# Side-chain substitutions in a nanobody modelled against a killer suppression protein

## The starting design

The target was a killer suppression protein from the Terrabacteria group, possibly a single domain of it, and the binder was a 113-residue nanobody (VHH). All structures and outcomes described here were computed from models of the interface, and none was measured.

Target sequence: MELTFATARLQRLFESQRELCRIHGGRCAKKLMTRLADLVAAPTLDEFRRLPGRCHELDGNRRGQLALDVEGGRRLIFSPNGSNIRRADGGLDWALVESVCVLEVVDYHD

Starting nanobody: QVQLVESGGGLVQPGRSLRLSCAASGYTGNFIIMAWYRQAPGKQRELVASILFNYYTIYADSVKGRFTISRDNGKNTVYLQMNSLKPEDTAVYYCNVLGGNYWGQGTQVTVSS

A model of the two together, with the target as the first chain:
Amino acid sequence: MELTFATARLQRLFESQRELCRIHGGRCAKKLMTRLADLVAAPTLDEFRRLPGRCHELDGNRRGQLALDVEGGRRLIFSPNGSNIRRADGGLDWALVESVCVLEVVDYHD
Amino acid sequence: QVQLVESGGGLVQPGRSLRLSCAASGYTGNFIIMAWYRQAPGKQRELVASILFNYYTIYADSVKGRFTISRDNGKNTVYLQMNSLKPEDTAVYYCNVLGGNYWGQGTQVTVSS
Repeated sequence: MELTFATARLQRLFESQRELCRIHGGRCAKKLMTRLADLVAAPTLDEFRRLPGRCHELDGNRRGQLALDVEGGRRLIFSPNGSNIRRADGGLDWALVESVCVLEVVDYHD
Repeated sequence: QVQLVESGGGLVQPGRSLRLSCAASGYTGNFIIMAWYRQAPGKQRELVASILFNYYTIYADSVKGRFTISRDNGKNTVYLQMNSLKPEDTAVYYCNVLGGNYWGQGTQVTVSS
């Protein structure tokens, strides 16, 4: 599916293998790129759901965002792009999500 | 308007090599991901290889070790080096840029003795 980044700075980070490794370490950087590649290869979030990483919707102050496990408690946070991606009950229809926006990498140890 | 033009297909014998290229035009930035797909007659289109940015590559299991995807740094041109070709590699090969869901018209690869 289509992949966008919330900021140009975040996109430039992922564009530089050196910087991604410097900030996150080599093991986490590789896993981040594997997760991005899996997102891109899947036609929708519904197909992506079956892959490793326990992708799930967040609640609370991150409602409308999704999390994907990466490495050592770190997670990739993203949101669905587009309109008309809701079911009649208002829930997210994963089969209609064909584009996602990468928001940040967070450490989930708190 | 983004346009994708594939080239380098042809008829070759098993065990031979081909190199595909795809040039993207009508886009001033760099695509995050460029990819090669293929579709054999009567089958669904399948991913062959993708390259994220200029450095991170992914291959279908059926082509690992035989095919190499590469991209010119700072350009929207992607290549597929196909070595040790087999009859099951026969398909129309499509270039794709996933950031905008753009497809080329395809180039035919036929592997037959």

Residues are numbered sequentially along each chain, not by an antibody scheme.

The starting design met a largely helical surface, mostly through CDR2. Binder Leu52 lay against target Met33, Leu36 and Ala37, and binder Phe53 against target Phe5, Phe14, Glu15 and Met33. Binder Tyr55 and Tyr56 also touched target Met33, while binder Ile58 reached target Ala37. In CDR1, Ile32 and Ile33 met the target's Phe5 and Val40, respectively. Each new design was built from the best one so far, the current lead, and compared with it.

## The surface around target Met33

Y56F removed the hydroxyl from binder Tyr56, which contacted target Met33 and Thr34 and hydrogen-bonded to the latter. Modelled in complex with the target, the variant was seemingly a stronger binder, and it became the current lead. Phe56 gave up the hydrogen bond but kept both neighbours and added target Lys30. The site probably valued a nonpolar ring more than a polar contact.

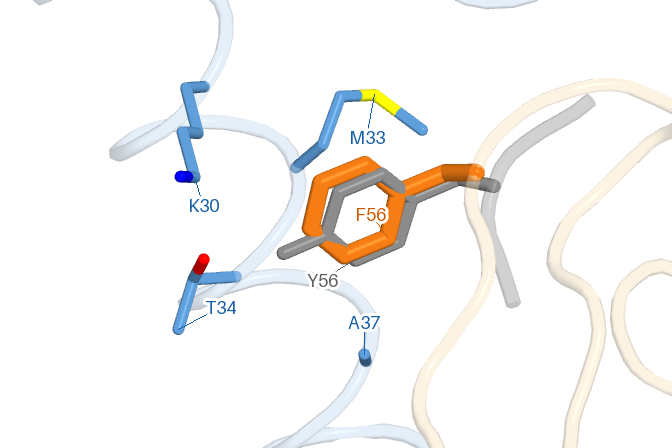
Y56F beside target Lys30, Met33, Thr34 and Ala37, with the old side chain gray, the new one orange and target residues blue. Throughout, dashed lines are the polar contacts of just the one model drawn; the text follows the consensus of the predictions, so the two can differ.

F56H put histidine in place of the ring that lay against target Lys30, Met33 and Thr34. Set against the current lead, its predicted binding was far inferior, and Phe56 stayed. The variant could not be placed reliably on the target, so its contacts were unknown. A smaller, more polar ring may have been a poor cover for this patch.

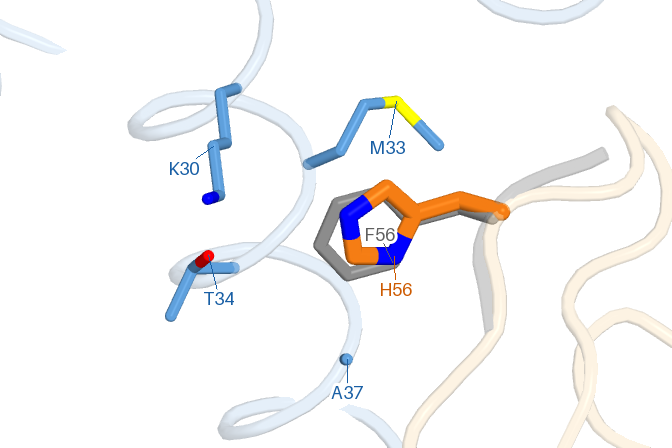
F56H laid onto the earlier design's pose, near target Lys30, Met33, Thr34 and Ala37.

I33L/Y55W changed binder Ile33, which touched target Val40, and binder Tyr55, which hydrogen-bonded to the backbone of target Phe14 and contacted Glu15, Gln17 and Met33. The pair made for a better predicted binder, and both were carried forward. Leu33 reached target Ala37 as well as Val40. Trp55 kept the hydrogen bond and lay against target Gln17, Leu20 and Met33. Either could have helped by burying more nonpolar surface, and this design did not separate them.

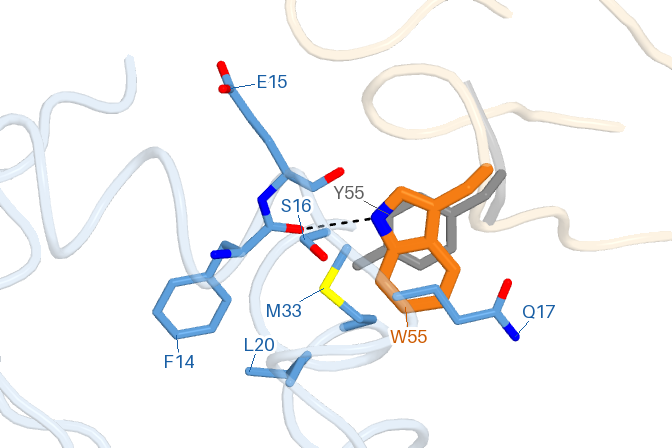
Y55W among target Phe14, Glu15, Ser16, Gln17, Leu20 and Met33.

## CDR3 and target Val40

G100T added a side chain at binder Gly100, which had no consistent contact with the target. The modelled variant seemed no different as a binder and was not retained. Thr100 did not engage the target either, which probably explained the lack of effect.

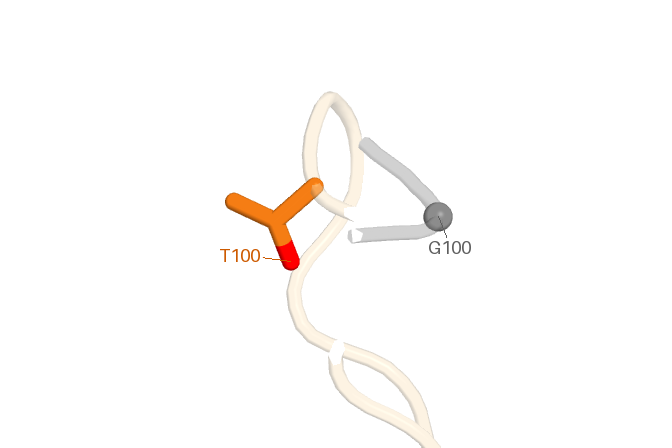
G100T with the old binder laid onto the new pose and no target residue close enough to draw.

L98N replaced binder Leu98, which only grazed target Val40. Its computed binding proved superior to that of the current lead, which it replaced. Asn98 settled against Val40, and binder Leu33 exchanged target Ala37 for Ala41. A compact polar side chain may have fitted this spot more easily, although the gain could also have come from the adjustment at Leu33.

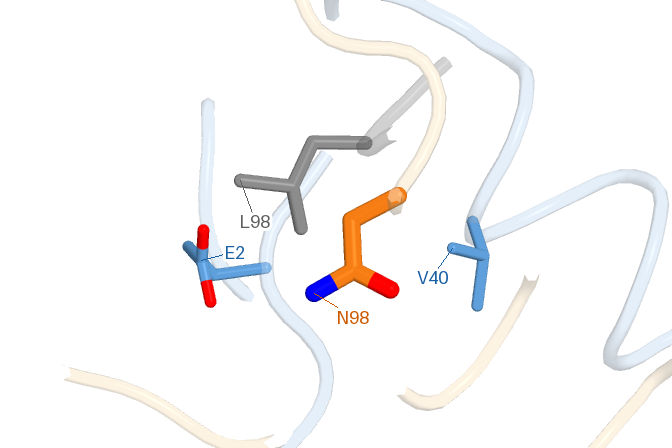
L98N near target Glu2 and Val40.

W55Y/N98L restored two starting residues. Binder Trp55 had been bonded to the target's Phe14 backbone and in contact with Glu15, Gln17, Leu20 and Met33, while binder Asn98 rested on target Val40. The combination made for a far worse binder in the prediction and was discarded. Tyr55 kept the hydrogen bond and picked up target Ser16 but lost Leu20, and Leu98 only brushed target Met1 and Val40. Looser packing at both sites was a plausible cause, with the share of each unknown.

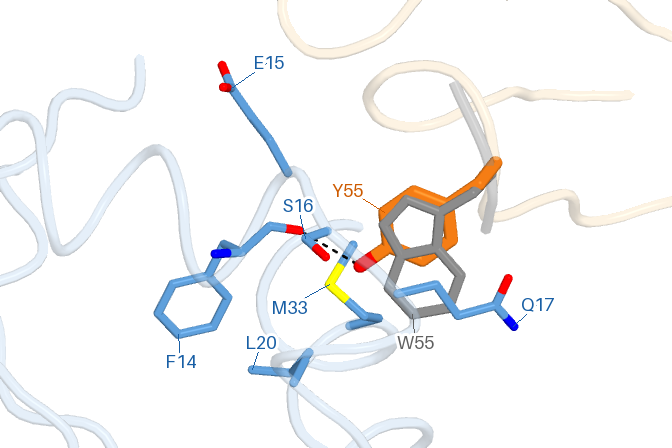
W55Y among target Phe14, Glu15, Ser16, Gln17, Leu20 and Met33.

## The aromatic residues of CDR2

F56N placed a small amide where binder Phe56 covered target Lys30, Met33 and Thr34. In the modelled complex the variant appeared a much weaker binder, and the current lead stood. Asn56 reached only Met33. As with histidine, the result suggested a need for a broad, nonpolar face.

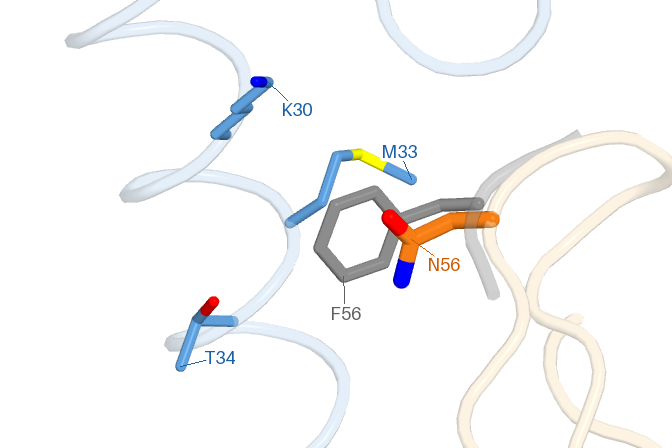
F56N beside target Lys30, Met33 and Thr34.

F53K/W55N replaced binder Phe53, seated against target Phe5, Phe14, Glu15 and Met33, together with Trp55, which spanned the neighbouring patch out to target Leu20. Predicted binding was inferior to that of the current lead, and neither was kept. The binder shifted, with Lys53 forming a salt bridge to target Glu15 and Asn55 just skimming Gln17. Binder Asn54 took over the hydrogen bond to target Phe14 and touched Glu15, while binder Leu33 regained target Ala37 and Phe56 lost Thr34. The new contacts apparently could not make up for the lost aromatic packing.

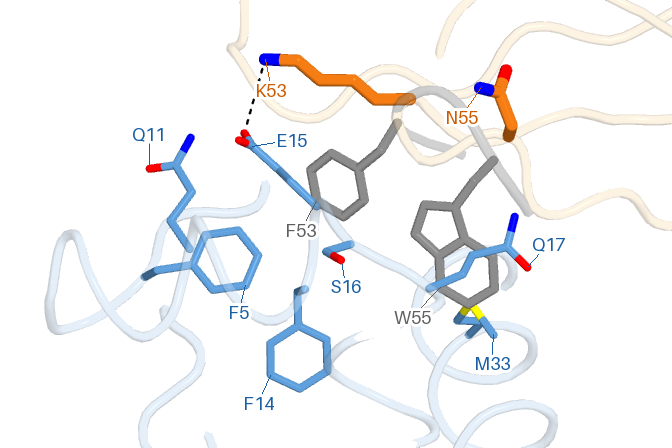
F53K/W55N near target Phe5, Gln11, Phe14, Glu15, Ser16, Gln17 and Met33.

## CDR1 and the surface it faces

L33I moved the side-chain branch of binder Leu33, which contacted target Val40 and Ala41. This made for a worse predicted binder, so leucine remained. Ile33 touched only Val40, and binder Asn98 lost its own contact with that residue. Because the two side chains are similar in size and hydrophobicity, shape was the likely difference.

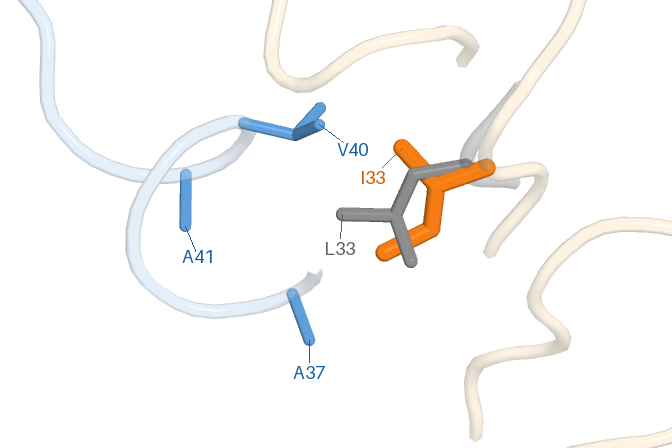
L33I beside target Ala37, Val40 and Ala41.

I32S shortened binder Ile32, which in the current lead lay against target Leu3. Modelled with the target, the variant was seemingly a stronger binder and was adopted. Ser32 made only slight contact with Leu3, but a backbone-to-backbone hydrogen bond appeared between binder Asn98 and target Met1. Removing bulk may have let the target's N-terminus settle against CDR3.

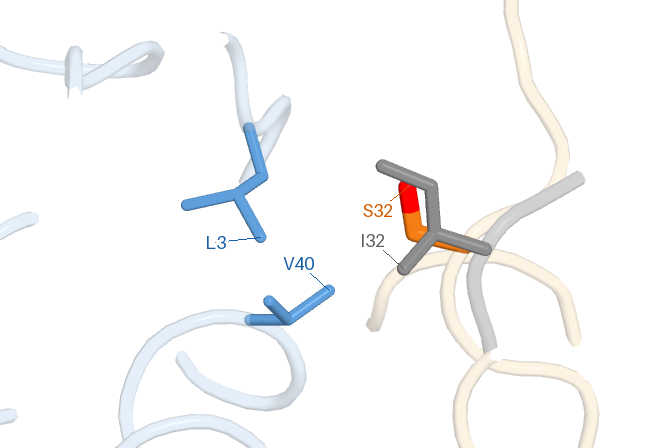
I32S near target Leu3 and Val40.

N30R/N101G altered binder Asn30 in CDR1 and Asn101 in CDR3, neither of which held a steady contact with the target. Computed binding was about level with that of the current lead, and the pair was dropped. Arg30 only grazed target Glu15 and Gly101 made no lasting contact, so the interface was probably little changed.

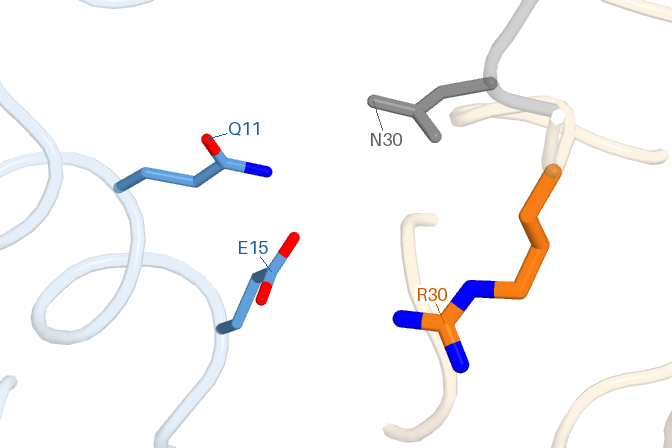
N30R, from the N30R/N101G design, near target Gln11 and Glu15.

N30R was then made alone, again replacing the unengaged binder Asn30. It left predicted binding essentially unchanged and was not kept. This time Arg30 formed a salt bridge with target Glu15. An ion pair at the edge of an interface competes with water, which may explain why it brought no clear gain.

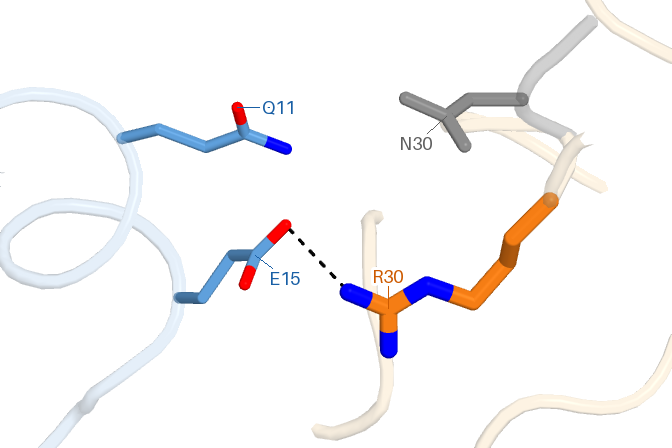
N30R as a single substitution, near target Gln11 and Glu15.

Y27H replaced binder Tyr27, which lightly touched target Glu2. The modelled variant seemed no different as a binder, and tyrosine stayed. His27 had no stable contact, while binder Asn98 gained a hydrogen bond to Glu2. These peripheral changes were presumably small or offset each other.

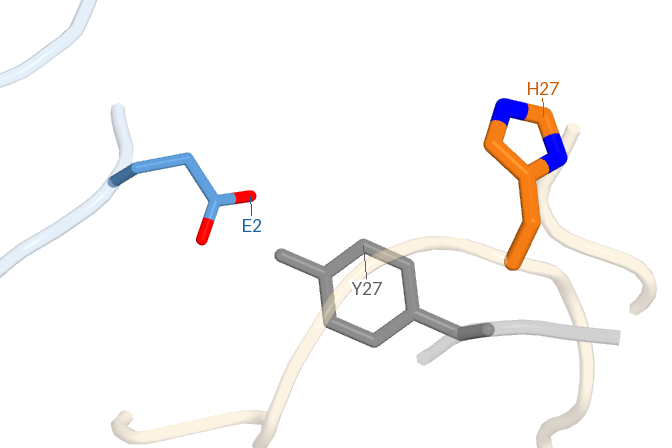
Y27H near target Glu2.

## Positions across the three loops

F31I/I58R changed binder Phe31, which had no regular target contact, and binder Ile58, by then only marginally touching target Ala37. Its predicted binding was superior to that of the current lead, and both substitutions were carried forward. Ile31 remained clear of the target, whereas Arg58 formed a salt bridge with target Asp38. That charge pairing was the likelier source of the gain, although neither substitution was tested alone.

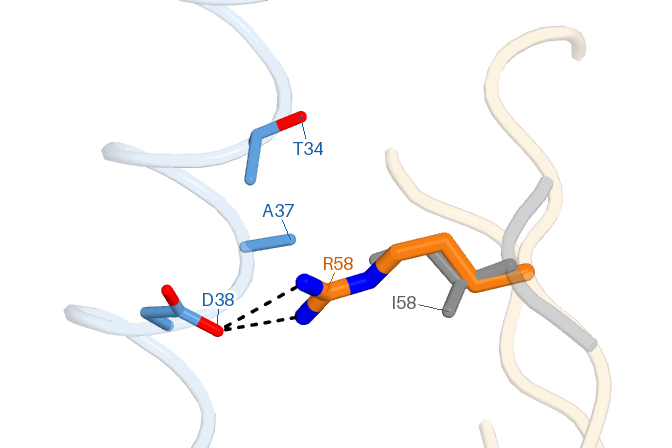
I58R beside target Thr34, Ala37 and Asp38.

N98F enlarged binder Asn98, which rested on target Val40 and shared a backbone hydrogen bond with target Met1. It made for a worse binder in the model and was rejected. Phe98 kept the backbone bond but lost Val40. Together with the leucine result, this suggested that bulky nonpolar side chains fitted poorly here.

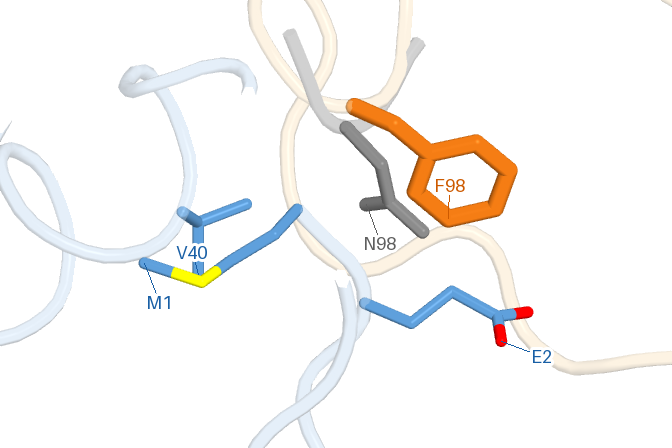
N98F near target Met1, Glu2 and Val40.

T28R/F56E introduced charges at binder Thr28, which had no steady contact, and at Phe56, which lay over target Lys30, Met33 and Thr34. The modelled variant was seemingly a far weaker binder and was set aside. Arg28 found no partner, Glu56 only skimmed Thr34, and the binder moved on the target. Binder Trp55 lost its bond to target Phe14 and its contact with Glu15, and binder Asn98 lost its bond to target Met1. The earlier single substitutions pointed to position 56 as the probable cause, and the positive charge of target Lys30 evidently did not rescue a glutamate.

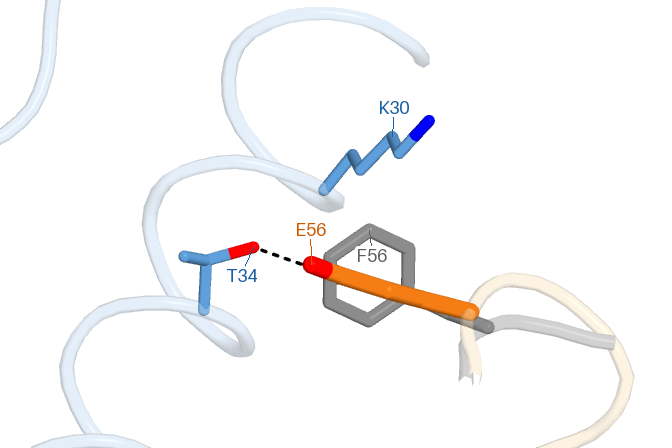
F56E near target Lys30 and Thr34, with the old binder laid onto the new pose.

W55R replaced binder Trp55, with its hydrogen bond to the target's Phe14 backbone and its contacts with Glu15, Gln17, Leu20 and Met33. Against the current lead, computed binding was inferior, so tryptophan was retained. Arg55 held no consistent contact, even with target Glu15, and binder Phe56 lost target Lys30. A flexible, charged side chain apparently could not stand in for a flat ring.

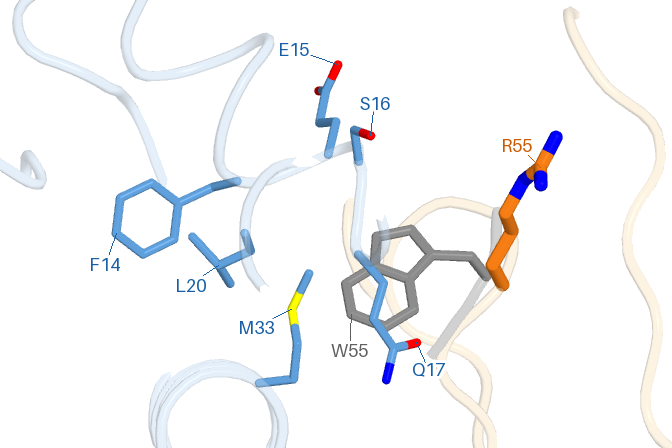
W55R near target Phe14, Glu15, Ser16, Gln17, Leu20 and Met33.

R58Y/N98D changed binder Arg58, paired with target Asp38, and binder Asn98, which engaged target Met1 and Val40. The pair made for a worse predicted binder and was not adopted. Tyr58 had no lasting contact, while Asp98 preserved both interactions of the asparagine. Loss of the salt bridge was the simplest explanation, though a cost from the new negative charge could not be excluded.

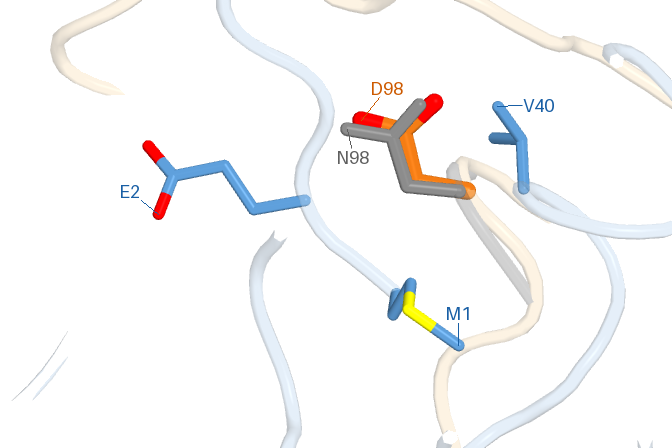
N98D near target Met1, Glu2 and Val40.

## The final complex

The best design overall carried F31I/I32S/I33L/Y55W/Y56F/I58R/L98N. It was predicted to bind far better than the starting design, and its interface was modelled with confidence.

Final nanobody: QVQLVESGGGLVQPGRSLRLSCAASGYTGNISLMAWYRQAPGKQRELVASILFNWFTRYADSVKGRFTISRDNGKNTVYLQMNSLKPEDTAVYYCNVNGGNYWGQGTQVTVSS

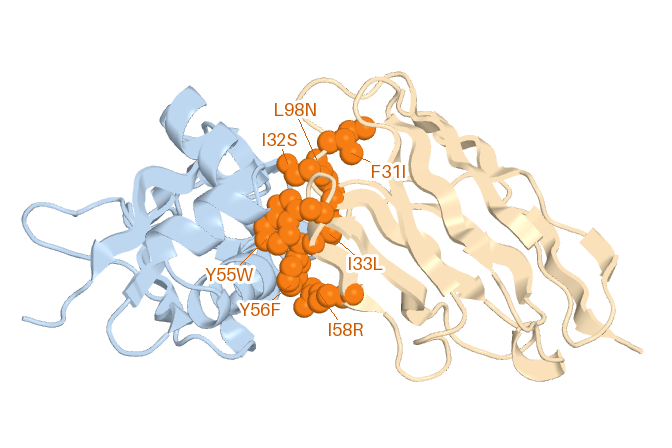
The whole final complex, with the target pale blue, the binder pale orange and side chains that differ from the start shown as orange spheres.

## What the target wants from a binder

The predictions favored a hydrophobic, largely aromatic CDR2 gathered around target Met33. Binder position 56 did best with phenylalanine over target Lys30, Met33 and Thr34. Position 55 was best served by tryptophan, which reached target Leu20 while hydrogen-bonding to the Phe14 backbone. Binder Leu52 and Phe53 completed this core, although the first was never varied and the second never alone.

Around the core, the models favored leucine at binder position 33 against target Val40 and Ala41, a small serine at 32, and a compact asparagine at 98 beside target Met1 and Val40. Arginine at 58, paired with target Asp38, appeared to be the useful place for a charge.

The predictions argued against small polar or charged replacements for the CDR2 aromatics, above all at 56, against isoleucine at 33, and against bulky hydrophobic residues at 98. The substitutions tried at binder positions 27, 30, 100 and 101 made little computed difference, even when one added a salt bridge.